# An antibody Fv against a Nif11 domain-containing protein

A lysine near the end of a helix, met by acidic and aromatic antibody side chains, was the most distinctive residue of this site on a bacterial Nif11 domain-containing protein. All structures, and all judgements of whether a change strengthened, weakened or preserved binding, were computed rather than measured.

Target sequence: MSMKISGLDNLSKKLNKIKKSAEKIHGNHSVPITEFFNNEFMCKYSKFKSFGEFADKSGFDFSDIESINDAELDAFICKKTSFSSWEEMKSAAAKDWALKQLEF

Starting design: VH: EVKLEESGGGLVQPGGSMKLSCATSGFSGNPPYIDWVRQSPEKGLEWVAEIFIGTDTTATYYAESVKGRFTISRDDSKRRVYLQMNTLRAEDTGIYYCTGSELGSTANKYWGQGTLVTVSA VL: DVVMTQTPLSLPVSLGNQASISCRSSQSLSPGNGEKHLHWYLQKPGQSPKLLIYKVSNRASGVPDRFSGSGSGTDFTLKISRVEAEDLGVYFCSQGFSEPPTFGSGTKLEIK

Binder residues carry HC (heavy chain) or LC (light chain) and are numbered sequentially along each chain; unprefixed residues, such as that lysine, K79, belong to the target.

## The surroundings of K79

The first candidate, HC G104→H, replaced a CDR-H3 glycine that grazed A75, C78 and K79. Predicted binding was as strong as in the starting design, which remained the running best. The histidine reached D74, apparently to little benefit.

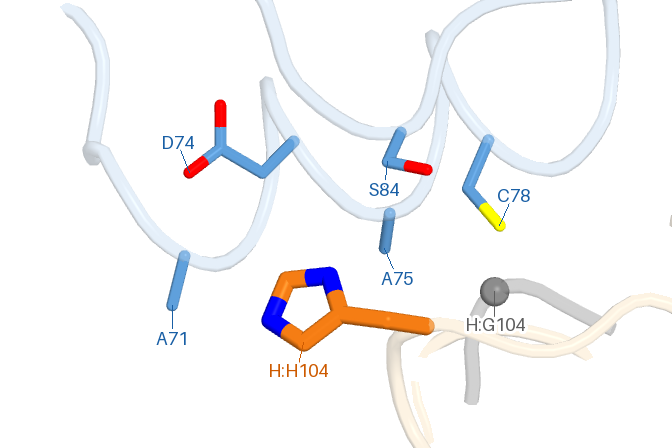
HC G104→H near target A71, D74, A75 and C78, with the old side chain gray, the new orange and the target blue. Only one of the repeated predictions is pictured each time, with dashes for its possible hydrogen bonds; the text follows the consensus of the predictions, so the two can differ.

HC Y33→R altered a tyrosine lying against K79, and LC G96→S a glycine whose backbone hydrogen-bonded to K47. Bearing both, the binder was predicted to bind less strongly. No reliable pose emerged, although an arginine among lysines could plausibly be repelled.

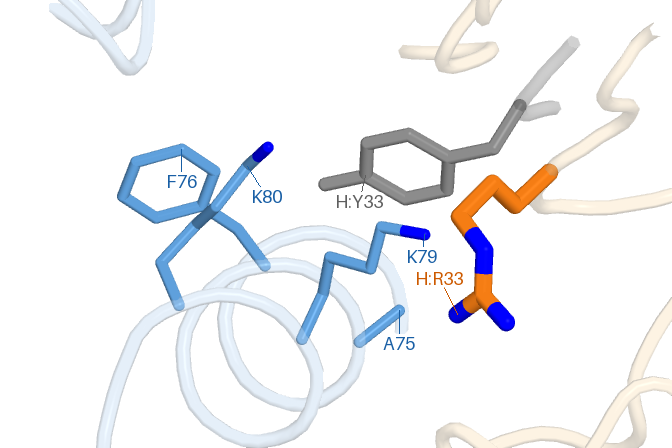
HC Y33→R beside target A75, F76, K79 and K80.

LC P31→V and LC E99→R replaced a proline with a backbone hydrogen bond to S82 and a glutamate resting against K47. The prediction was a regression from the running best. The pose was again uncertain; reversing a charge beside K47 may have contributed.

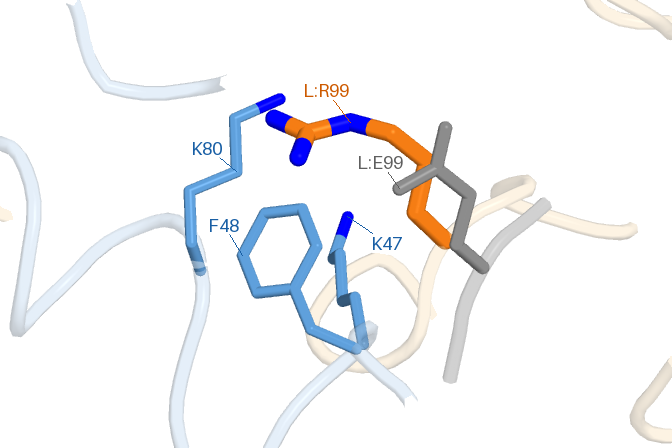
LC E99→R, laid onto the earlier design's pose, near target K47, F48 and K80.

HC S101→V removed a hydroxyl bonded to K79, while LC G32→V enlarged a residue brushing Y45, S82 and F83. Modelled binding stayed about level, and neither was kept. The valines met K79 and Y45, respectively, perhaps offsetting the lost polar contact.

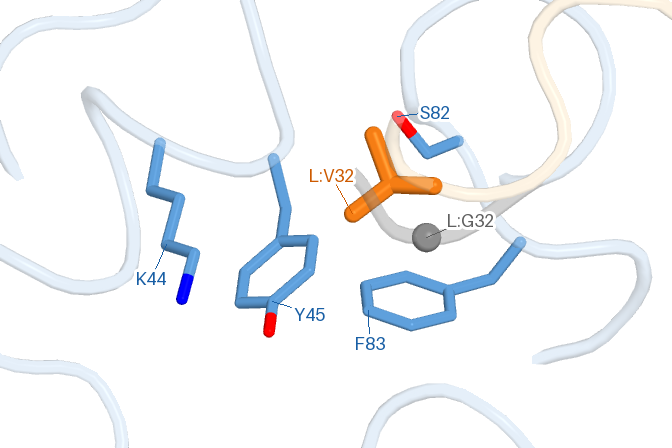
LC G32→V with target K44, Y45, S82 and F83.

HC T106→V changed a threonine touching K79, and LC H37→F a histidine hydrogen-bonded to the T81 backbone. This binder was predicted to hold the target more strongly and became the running best. HC V106 lay against C78, LC F37 against K79 and T81, and HC Y33 added F76 and K80. Together, the changes may have favored nonpolar packing around the lysine's hydrocarbon stem.

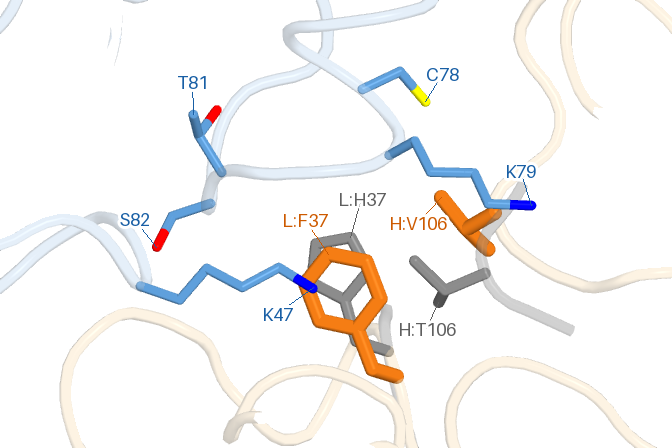
LC H37→F and HC T106→V around target K47, C78, K79, T81 and S82.

## The helical face at E72 and A75

HC Y33→V shortened the residue spanning F76, K79 and K80, while HC T55→Y replaced a threonine hydrogen-bonded to E72. The computed result was a large regression. No dependable pose was found, so lost ring packing and crowding near E72 remained only possible explanations.

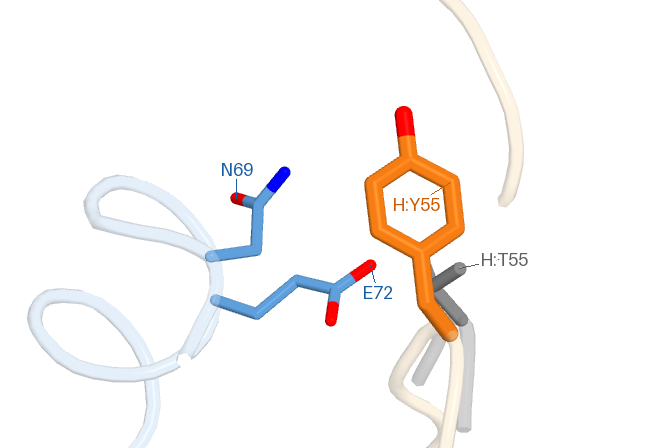
HC T55→Y near target N69 and E72.

HC L103→A trimmed a leucine covering A71 and A75. Predicted binding roughly matched the running best, and the leucine stayed. Alanine only skimmed A75, suggesting that this packing contributed little.

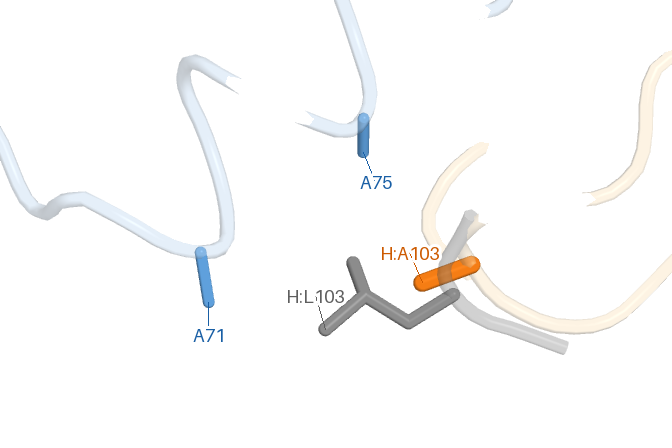
HC L103→A opposite target A71 and A75.

In CDR-H2, HC G54→A changed a glycine grazing E72, and HC D56→S an aspartate without steady target contact. The binder was expected to bind more strongly, and both were carried forward. The alanine nestled against F60 and E72, which the serine touched lightly. A well-fitting methyl group, less negative charge near E72, or both could explain the gain.

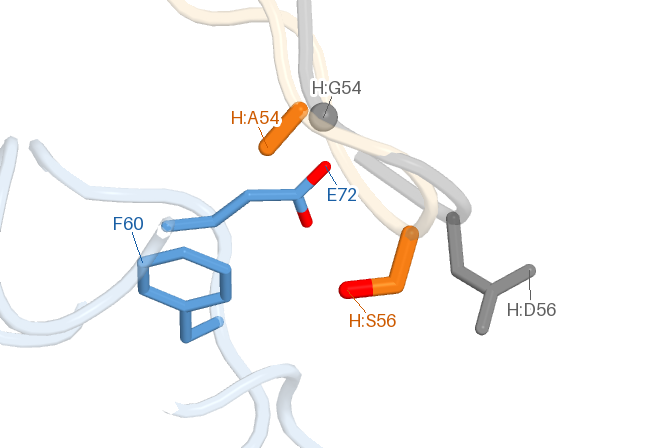
HC G54→A and HC D56→S beside target F60 and E72.

## The CDR-H1, CDR-H2 and CDR-L1 contacts

HC P32→Y replaced a proline brushing A75, and LC N33→L an asparagine that touched S82 and hydrogen-bonded to its backbone. The pair was a predicted improvement and became the running best. The leucine spread across Y45, S46, T81 and S82. The tyrosine made no steady contact, but neighboring HC P31 now met E72 and A75, so either change could have improved packing.

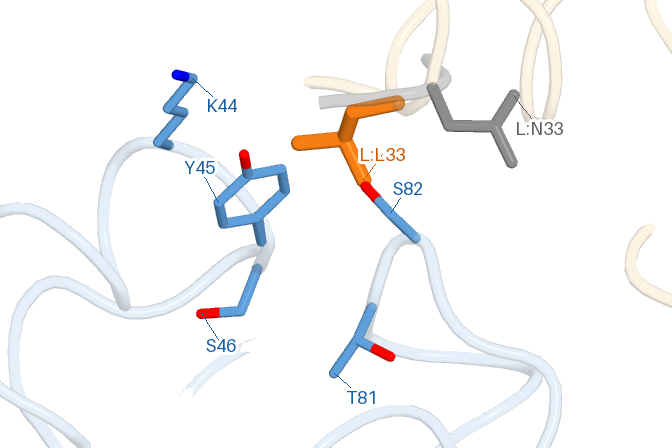
LC N33→L among target K44, Y45, S46, T81 and S82.

HC P31→Y and HC T55→F put rings in place of that proline and the threonine bonded to E72. Modelled binding was far weaker. HC Y31 only grazed E72, and HC F55 kept the backbone hydrogen bond but lacked the hydroxyl's. Bulky rings may have fitted this helical face poorly.

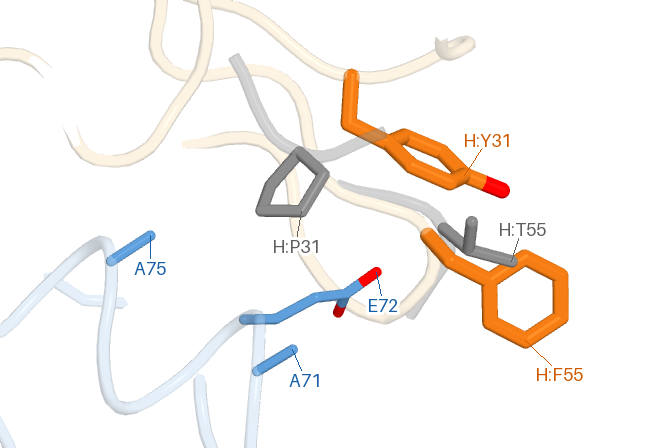
HC P31→Y and HC T55→F near target A71, E72 and A75.

HC A54→V enlarged the alanine resting against E72. The binder was predicted to bind much less strongly. Valine still touched E72, but HC F52 shifted from F60 and A75 toward K79 and K80. Position 54 apparently had room for a methyl group but not a branched side chain.

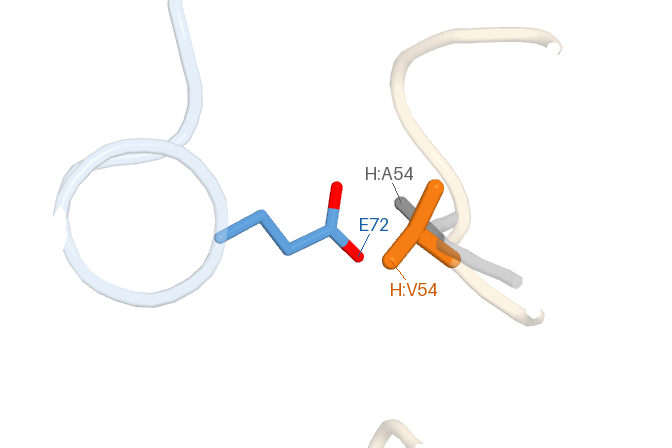
HC A54→V against target E72.

## CDR-L3 and the wider rim

HC D35→L and LC F97→P changed residues that by now only brushed K79 and K47, respectively. The prediction was a regression. Both replacements made faint contacts, and LC G96 lost its backbone hydrogen bond to K47. Proline may have distorted the loop, or removing an acid near K79 may have been costly.

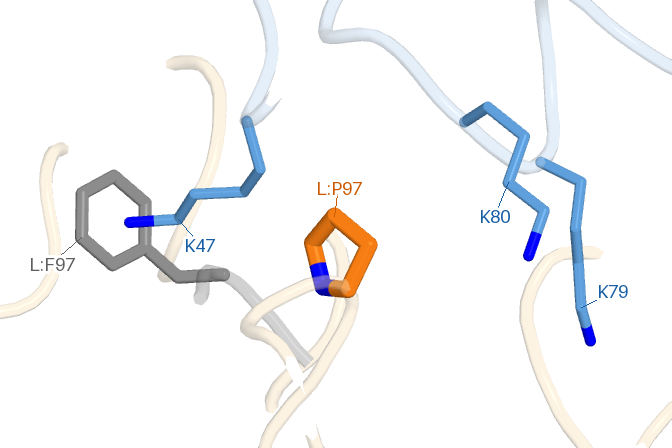
LC F97→P near target K47, K79 and K80.

LC F97→G alone removed the ring that grazed K47. Computed binding was stronger, making this the running best. The contacts did not explain why: glycine also grazed K47, and HC E50 lost its salt bridge to K79. Greater loop freedom was one possibility.

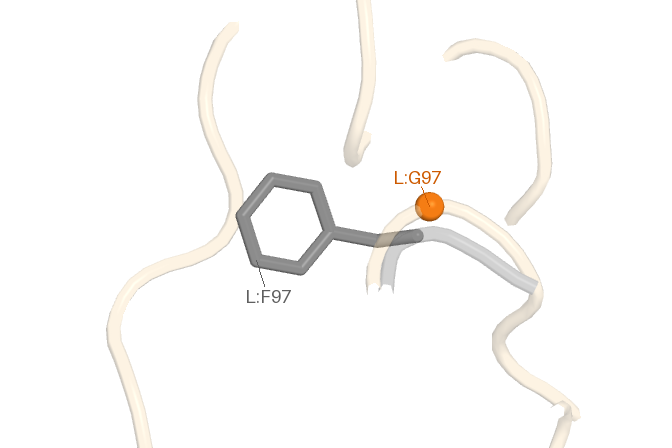
LC F97→G, with no target residue close enough to be drawn.

HC P31→V changed the proline against E72 and A75, and LC P101→M a residue without steady target contact. Predicted strength was about unchanged, and neither was retained. Neither new residue engaged the target, but HC Y32 took over E72 and A75, perhaps compensating.

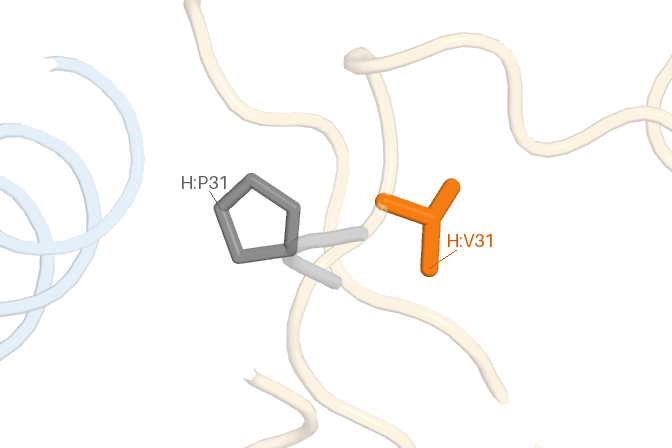
HC P31→V, with the old binder laid onto the new pose and no target residue close enough to be drawn.

LC K36→Y replaced a lysine that touched S82 and hydrogen-bonded to the backbones of C78, T81 and F83; LC G97→W enlarged the glycine near K47. The model indicated a regression. The tryptophan reached Y45, S46, K47 and T81, but the tyrosine found no steady partner. The added packing may not have repaid the loss of an amine suited to backbone carbonyls at a helix end.

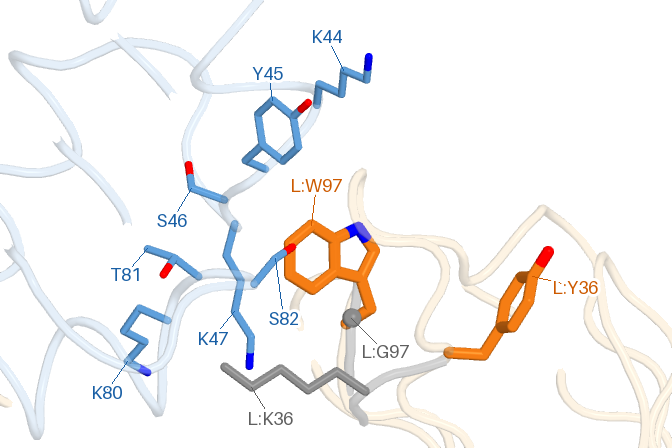
LC G97→W and LC K36→Y near target Y45, S46, K47, T81 and S82.

HC P31→V was then tried alone, again replacing the proline against E72 and A75. Expected binding was about as strong as in the running best, which was kept. Valine made no steady contact, so the proline's packing appeared dispensable.

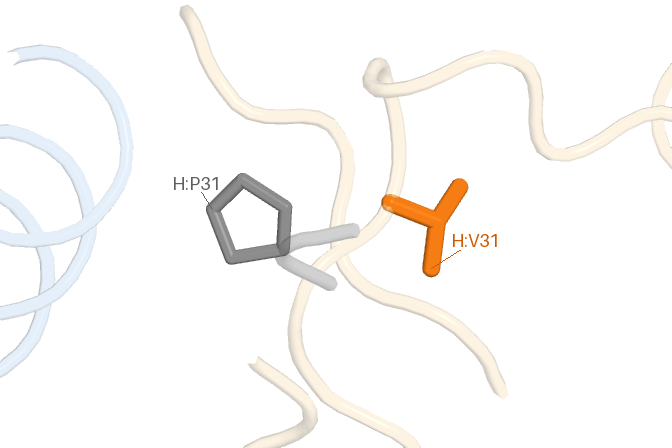
HC P31→V alone, with the old binder laid onto the new pose and no target residue near enough to show.

## The F60 patch and the K80 side

HC F52→Y added a hydroxyl to the ring contacting F60, A75 and F76. HC T57→D replaced a threonine that lay against G59 and F60 and hydrogen-bonded to the S58 and G59 backbones. The binder was predicted to bind far less strongly. The tyrosine bonded to the E72 backbone, but the aspartate kept only contact with G59, and HC S56 lost its hydrogen bonds to E72. Added polarity probably disturbed this partly hydrophobic patch.

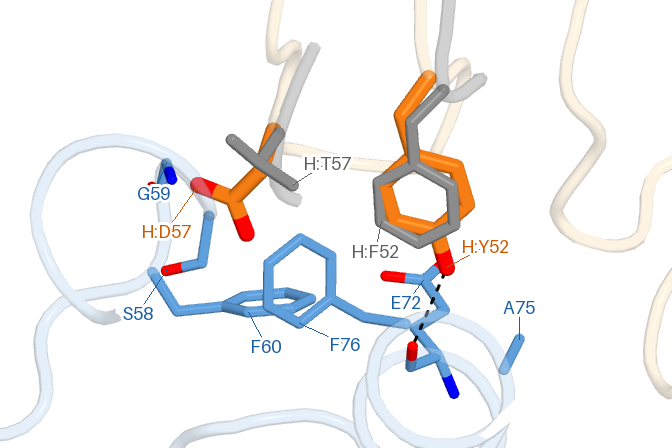
HC F52→Y and HC T57→D among target S58, G59, F60, E72, A75 and F76.

HC E50→D shortened the acid salt-bridged to K80, and LC L33→M replaced the leucine across Y45, S46, T81 and S82. The predicted outcome was a regression. Methionine kept those contacts and added K47, whereas aspartate scarcely reached K80, making the lost salt bridge the likelier cause.

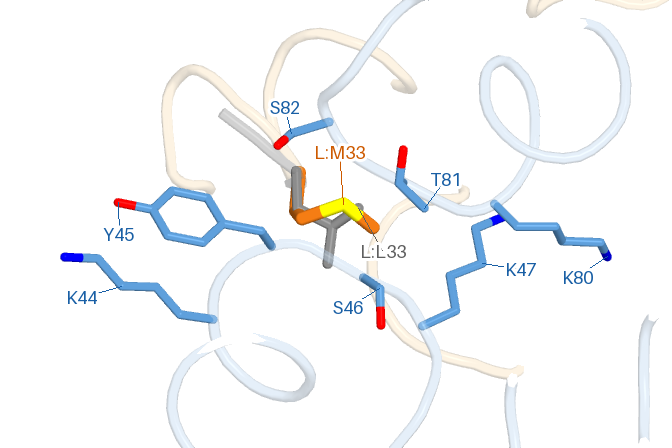
LC L33→M among target Y45, S46, K47, T81 and S82.

## What the target favors

The best design overall combined HC P32→Y, HC G54→A, HC D56→S and HC T106→V with LC N33→L, LC H37→F and LC F97→G. It was predicted to bind far better than the starting design, with a confidently modelled interface.

Final design: VH: EVKLEESGGGLVQPGGSMKLSCATSGFSGNPYYIDWVRQSPEKGLEWVAEIFIATSTTATYYAESVKGRFTISRDDSKRRVYLQMNTLRAEDTGIYYCTGSELGSVANKYWGQGTLVTVSA VL: DVVMTQTPLSLPVSLGNQASISCRSSQSLSPGLGEKFLHWYLQKPGQSPKLLIYKVSNRASGVPDRFSGSGSGTDFTLKISRVEAEDLGVYFCSQGGSEPPTFGSGTKLEIK

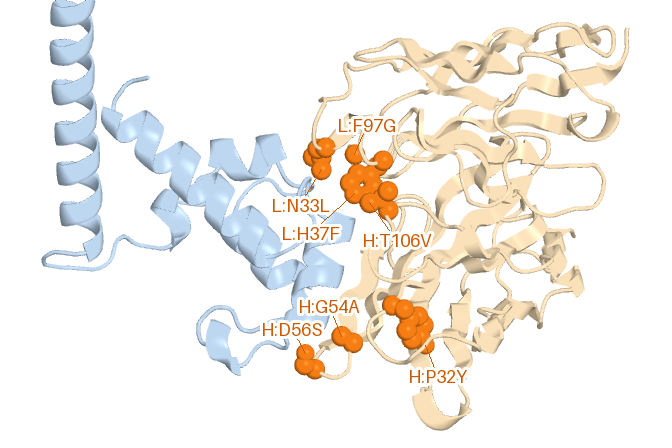
The final complex, with the target pale blue, the binder pale orange and side chains differing from the start as orange spheres.

The predictions favored aromatic rings against the target's lysines, at HC Y33 and LC F37, and glutamates reaching K80 and K47, at HC E50 and LC E99. They favored nonpolar packing by HC F52 against F60, A75 and F76, and by LC L33 near Y45 and S82. Small hydrogen-bonding residues at HC T55, HC S56 and HC T57 suited E72 and the S58–G59 backbone, while the amine of LC K36 suited the backbone around T81.

The clearest preferences, isolated by single changes, were alanine over valine at HC 54 and glycine over phenylalanine at LC 97. Evidence from paired changes argued more tentatively against arginine beside the lysines, rings at HC 55, a shorter acid at HC 50 and added polarity near F60.